The target is endoribonuclease YbeY from Alphaproteobacteria.

Target sequence: MTARNKLRIDISIQCDEWKKALPGLRDLARRAVRASLKHFETGNESEISIVFADDDFIRDLNKRYRGKDKPTNVLSFPQDGGHSLGDVVLAFETIKRESKDQKKKLKDHTAHMLAHGTLHLMGMDHENNTKAEEMESLEILILKGLGVKNPYETK

Starting minibinder sequence: MRLTRAEQYEASLYIYVYAAARFLARRYDGGDGDDFDDEDEEDDIAFALRGLRLLRYFRSEELPEYLSEDTLRSFRAYFEAFFDLQ

Predicted complex (target, then binder):
């Protein structure tokens, strides 16, 4: 028996550049997070927060909680206990630059970062080759369901 | 790197204080407010409420164990400004 679990996805868009570049950003975030979480058992009620931020804010988080004084593309902050799964923070300038450098649509690279960050909230990591392969395989599967081609293939 | 439970809660509060501060800055500095829509307002309110719930949770004797003094000071200042502007 499967009762439907309730999932609340709260989204904060902290800079206008996100909205200008991706007008359907909230819908993309909800679809990517839901597609990711359906591979996991969650409680009857779960909450997750997604913050579309900039390099300055993620740099502060990276310095404070990871000891690295530089921006990065996405950070995940899991929560123990309760209904909250945690928070995922994405940085616009880094993600946009990466998508351009890797010749990917910004929408597709953003979907990948959302899935990647959500899998981290659920406890996956890539600290060794086996875990990296498991995480990447699941990302490829999630992204295929979103219409995004395998991000780990070379051109 | 694993964060302690206190660090996890502090990070979440820091993120929610940031969201509340940016919400206020967008509405206050955006002039007539023509750039905001109902989804932006709904999302910003949801993040402010998350911050408020965590603040009320931390009014007990456990609060000092989970938050730095600087983060508590910033959070209170942002929330006071937020509610004074409404």

All structures here are modeled, and each binding outcome is a prediction based on them, not a measurement.

Round 1. What does E10D/A19V, in the binder's first helix, do to the starting design?

Result: Predicted affinity increases. Binder E10 only grazes target Y65, whereas the shorter aspartate rests against it and hydrogen-bonds to it. At position 19, valine fills out alanine's marginal contact with target S12 and Q14. Both mutations plausibly improve the fit, so neither gets sole credit. This design becomes the incumbent, the best so far and the base for the next mutations.

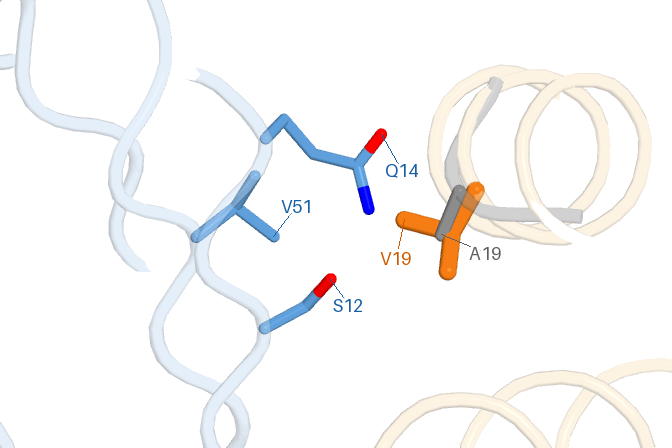
A19V beside target S12, Q14 and V51, with the old side chain gray, the new one orange and target residues blue. In every panel, a dashed line is a polar contact in that particular model; a bond that most other predictions lack is treated as absent in the text.

Round 2. How does Y18E/R53H compare with the incumbent?

Result: It scores below the incumbent and is dropped. In the first helix, Y18 lies against target Q14 and F57, while glutamate keeps only F57. In the second helix, histidine loses the salt bridge from R53 to target E47. Either the reduced aromatic packing or the missing charge pair could be responsible.

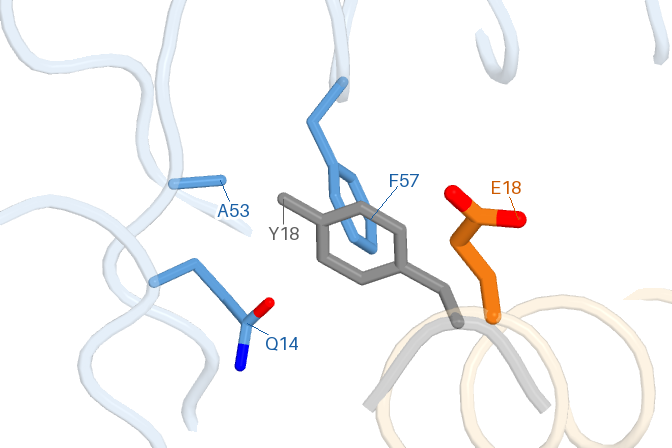
Y18E with target Q14, A53 and F57.

Round 3. What follows from the binder loop mutations R2K/R59E?

Result: Predicted affinity is essentially unchanged. Neither position has a lasting contact with the target before or after, which may be why even a charge reversal makes little difference. The incumbent stays.

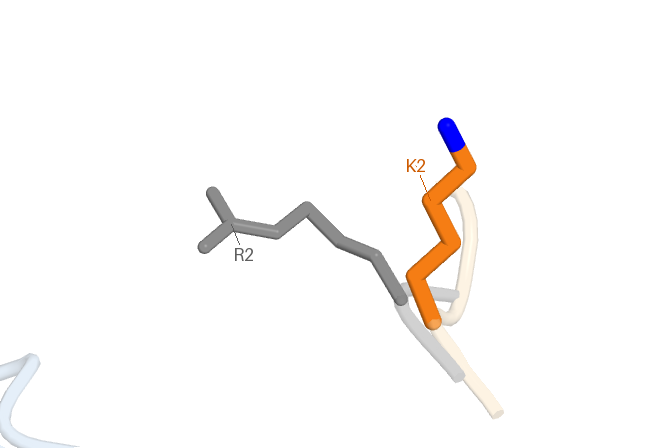
R2K, with no target residue near enough to show.

Round 4. What is the effect of D43N/L55I in the second helix?

Result: The predicted effect is neutral, and the pair is not kept. Asparagine gives up the salt bridge from binder D43 to target R26, but stays against target I11 and hydrogen-bonds to its backbone. Binder E39 also gains a salt bridge to target R30, so gains may offset losses. Neither side chain at position 55 engages the target.

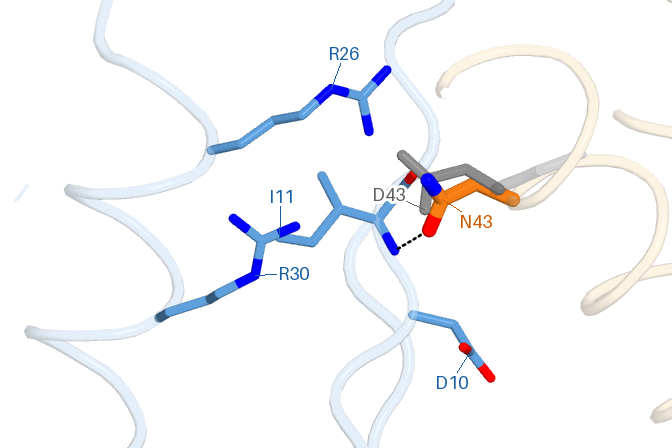
D43N with target D10, I11, R26 and R30.

Round 5. How does Y16E/D70I fare?

Result: It is predicted to weaken binding and is set aside. Y16, in the first helix, hydrogen-bonds to target Q79 and D87 and leans on the latter. Glutamate bonds to target S49 instead, and brings a negative charge close to D87. Position 70, in the third helix, makes no steady contact, so lost bonds and repulsion at 16 are the likelier explanation.

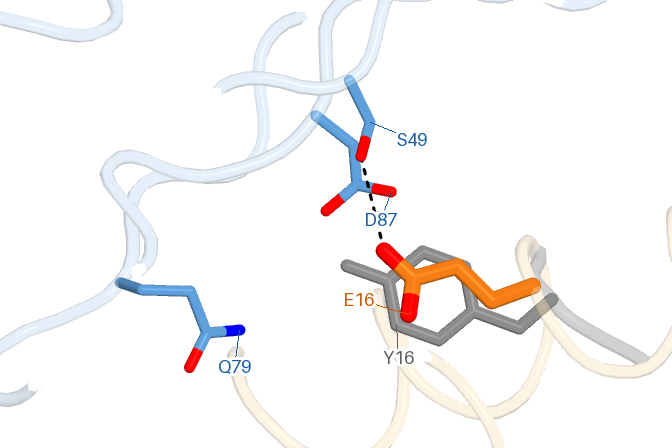
Y16E with target S49, Q79 and D87.

Round 6. What happens with E39D/D44N in the second helix?

Result: The prediction is about level, so the incumbent remains. The shorter acid at 39 still touches target R26 but no longer forms a salt bridge with it. Asparagine at 44 loses a hydrogen bond to target S12. Neither polar link appears essential in this setting.

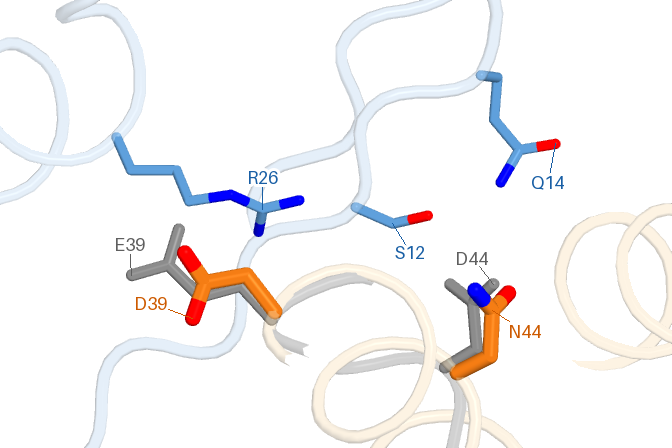
E39D and D44N with target S12, Q14 and R26.

Round 7. Where does Y16I/R53N stand?

Result: It comes out behind in the prediction and is discarded. Isoleucine has no hydroxyl, and it loses tyrosine's contacts with target Q79 and D87. Neutral asparagine at 53 cannot replace the salt bridge to target E47. Each helix thus gives up a partner for a target acid, and their shares of the cost cannot be separated.

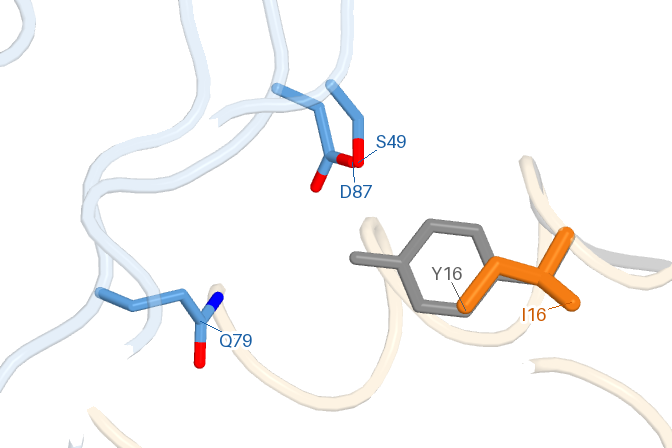
Y16I with target S49, Q79 and D87.

Round 8. What does Y16E/R26N do in the first helix?

Result: Predicted affinity decreases, and the incumbent holds. Glutamate again replaces tyrosine's hydrogen bonds with a like charge beside target D87. Binder R26 only brushes target Q14, so asparagine there removes little. Seeing Y16E fall behind with different companions strengthens the inference that the tyrosine matters.

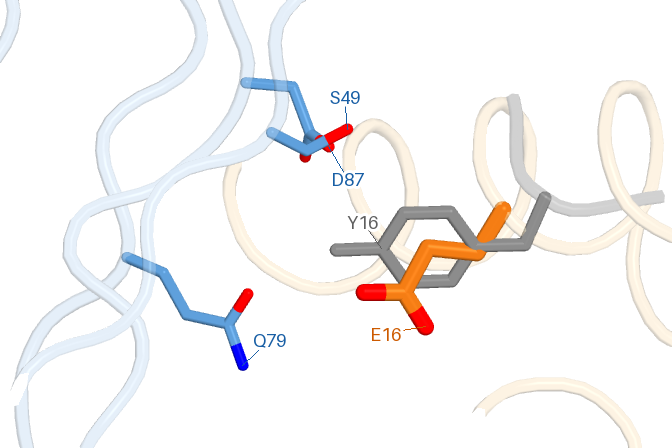
Y16E beside target S49, Q79 and D87.

Round 9. What about Y16N/V19K, about a helical turn apart?

Result: The predicted effect is strongly negative, and neither mutation is kept. Asparagine at 16 loses hold of target Q79 and D87. Lysine at 19 still meets target S12 and adds a hydrogen bond to target S49, but leaves target Q14. Placing a long, charged chain where valine fits may compound the loss of tyrosine.

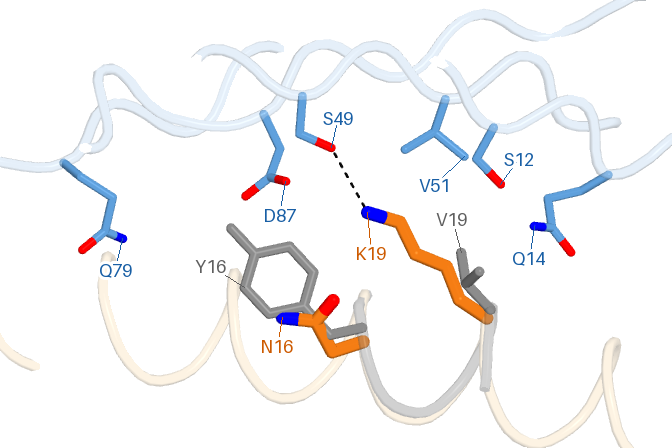
V19K and Y16N with target S12, Q14, S49, V51, Q79 and D87.

Round 10. How does the binder respond to Y14M/R26M?

Result: The variant scores below the incumbent and is dropped. Y14, in the first helix, spreads across target F57, D60, L61, R64 and Y65, with a hydrogen bond to D60. Methionine retains only R64, and binder Y16 also loses its contact with target D87. Since binder position 26 has little contact to lose, the broad ring and hydroxyl at 14 probably account for the difference.

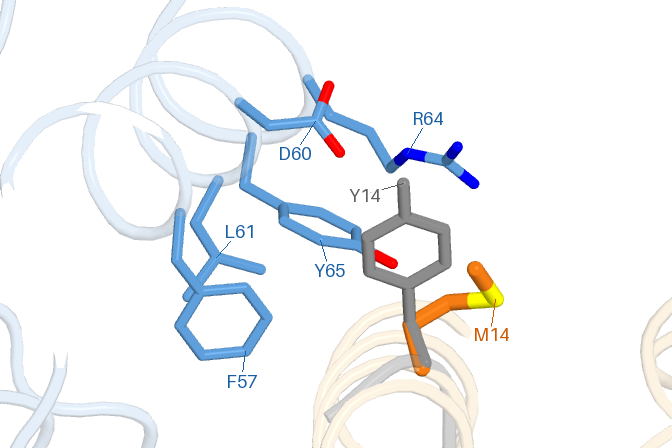
Y14M with target F57, D60, L61, R64 and Y65.

Round 11. What comes of A11V/G51A?

Result: The pair is predicted to strengthen binding. Valine at 11, in the first helix, sits against target Y65 and F77 as alanine does, offering those rings more nonpolar surface, although a backbone hydrogen bond to Y65 disappears. Position 51 has no steady target contact, but replacing glycine with alanine may stabilize the second helix. Either could help, and both join E10D/A19V in the incumbent.

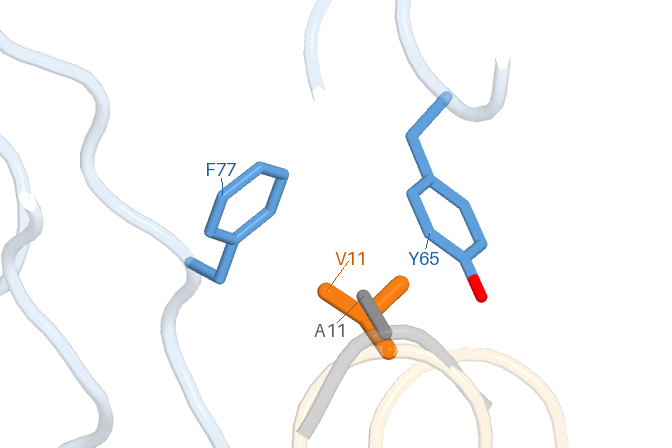
A11V with target Y65 and F77.

Round 12. How does V19M/R53E compare?

Result: Predicted affinity decreases sharply, so the incumbent stays. Binder V19 now touches target S12, Q14 and V51; the longer methionine trades S12 for target F57. Glutamate at 53 removes the salt bridge to target E47 and carries the same charge as that former partner. A poorer fit at 19, the charge reversal, or both may explain the drop.

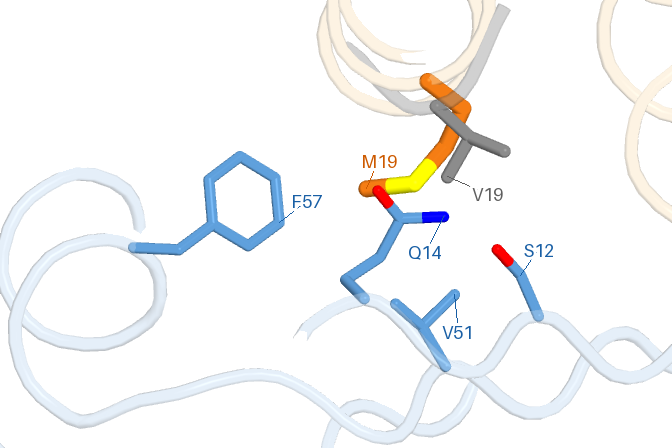
V19M with target S12, Q14, V51 and F57.

Round 13. What is the outcome of Q8H/R50H?

Result: It falls far behind in the prediction and is not kept. In the first helix, Q8 contacts target Q79 and hydrogen-bonds to target D80, whereas histidine moves to target P78. In the second, R50 forms salt bridges with target D10 and E47 and bonds to the backbone of target I48. Histidine offers only hydrogen bonds to the acids. Being shorter and mostly uncharged, it probably suits this patch less well, though the change at 8 may also contribute.

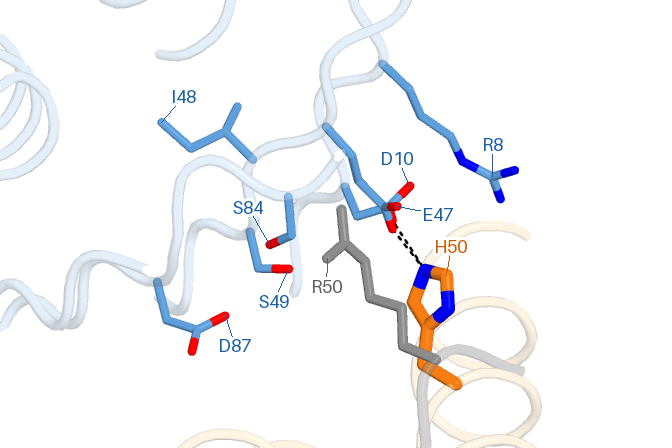
R50H with target residues including D10, E47, I48 and S49.

Round 14. What does Y18F/F47A change?

Result: The predicted effect is large and negative, leaving the incumbent in place. Phenylalanine at 18 preserves the packing against target Q14 and F57. Binder F47, in the second helix, covers the target's strands at D10, I11, S12, S49 and V51, while alanine scarcely reaches S12. Uncovering that surface is the more likely cause.

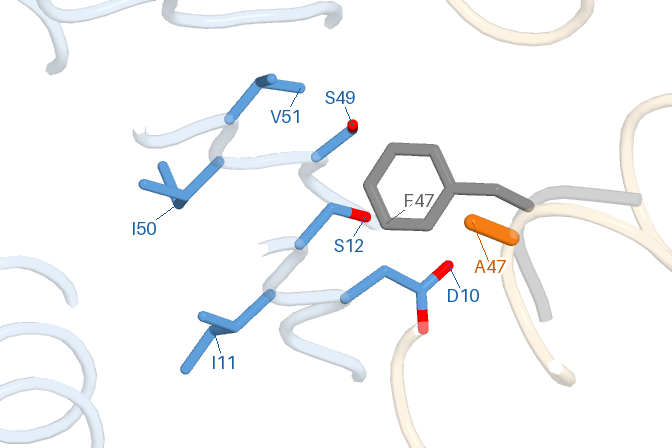
F47A with target D10, I11, S12, S49, I50 and V51.

Round 15. How does E39Y/R50L fare in the second helix?

Result: It is predicted to weaken binding and is discarded. Tyrosine loses the contacts of E39 with target R26 and R30, and leucine loses those of R50, including the salt bridges to target D10 and E47. Neither new side chain settles on the target, and the binder shifts position. These charge pairs may help hold it in register.

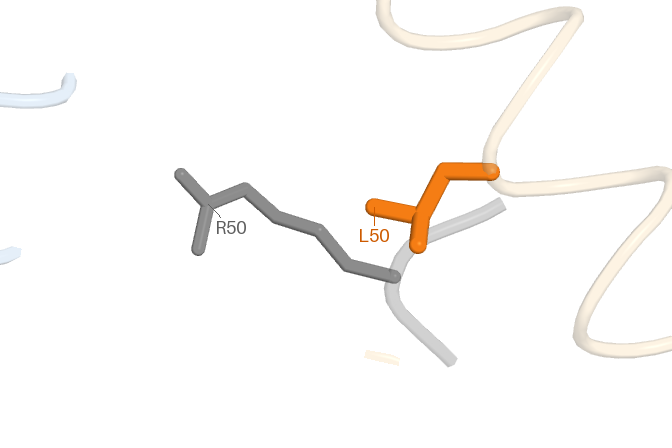
R50L, with the old binder overlaid on the new pose and no target residue near enough to show.

Round 16. What happens with R5K/F47L?

Result: The pair scores above the incumbent and is carried forward. Position 5, in the first helix, only skims target D80 with either side chain. Leucine at 47 keeps target D10 and S49 but covers less than phenylalanine, so its contacts do not readily explain the gain. It may let the second helix settle differently, since binder D40 now packs against target R26 and binder D43 against target D10. Neither mutation is tested alone.

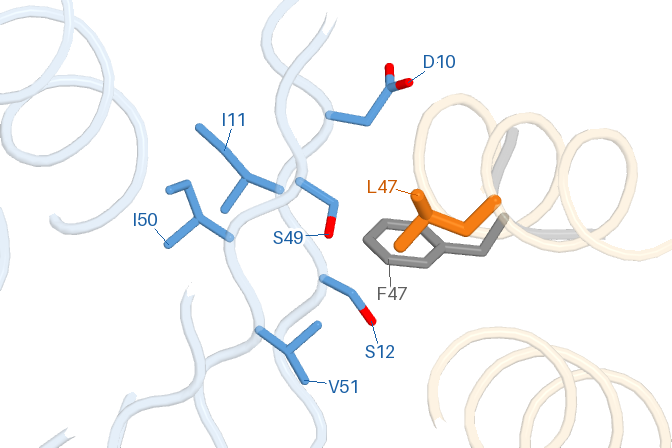
F47L with target D10, I11, S12, S49, I50 and V51.

Round 17. Where does T4S/D43N stand?

Result: Predicted affinity decreases, and the incumbent is retained. Loop position 4 has no lasting target contact either way. Asparagine at 43 keeps its contacts with target D10 and I11 and removes a like charge near D10, but loses a salt bridge to target R30. D43N is also part of the neutral pair in round 4, where binder E39 picks up R30. No such compensation appears here, which may explain the difference, though T4S could contribute.

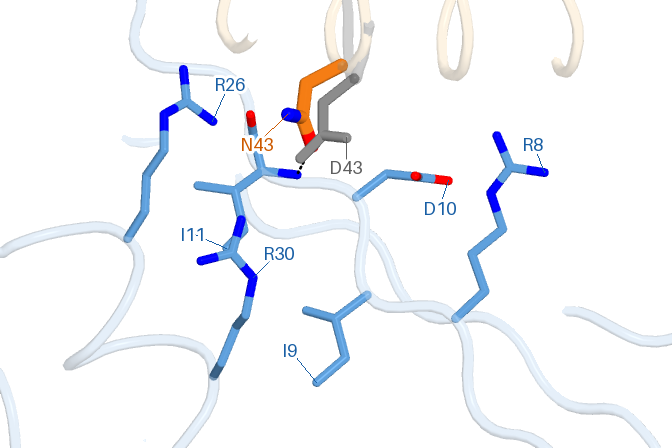
D43N with target R8, I9, D10, I11, R26 and R30.

The best design is that of round 16, carrying R5K/E10D/A11V/A19V/F47L/G51A. It comes out far ahead of the start in the prediction, and its interface is modeled with confidence.

Final sequence: MRLTKAEQYDVSLYIYVYVAARFLARRYDGGDGDDFDDEDEEDDIALALRALRLLRYFRSEELPEYLSEDTLRSFRAYFEAFFDLQ

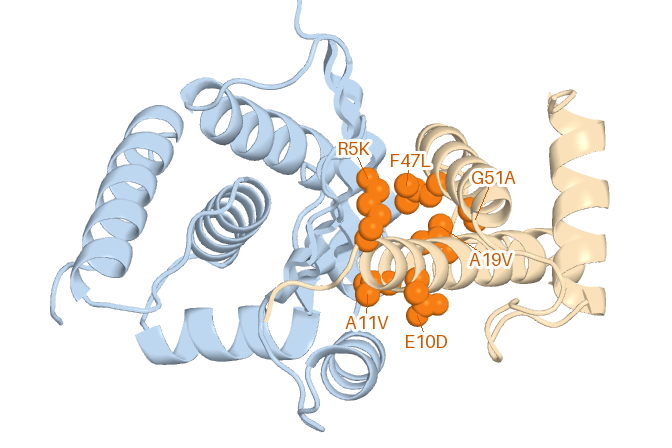
The final complex, with the target pale blue, the binder pale orange and side chains that differ from the start as orange spheres.

Against this target, the predictions favor a first helix that combines aromatic and branched nonpolar side chains. Binder Y14 covers the target helix from F57 to Y65, Y16 hydrogen-bonds to target D87, and a ring at 18 meets target Q14 and F57. Valine suits binder positions 11 and 19, with I15 between them against target L61 and F77. Binder Q8 and D10 add hydrogen bonds to target D80 and Y65, respectively.

In the second helix, the predictions favor a substantial nonpolar residue at 47, leucine in the best design, flanked by complementary charges. Binder D40 and D43 face target K19, R26 and R30, while binder R50 and R53 serve the acidic patch of target D10 and E47.

The predictions argue against replacing the binder's tyrosines at 14 and 16, putting an acid beside target D87, using long side chains at 19, shrinking 47 to alanine, or removing the positive charges at 50 and 53. Because the mutations come in pairs, each single-position preference remains an inference.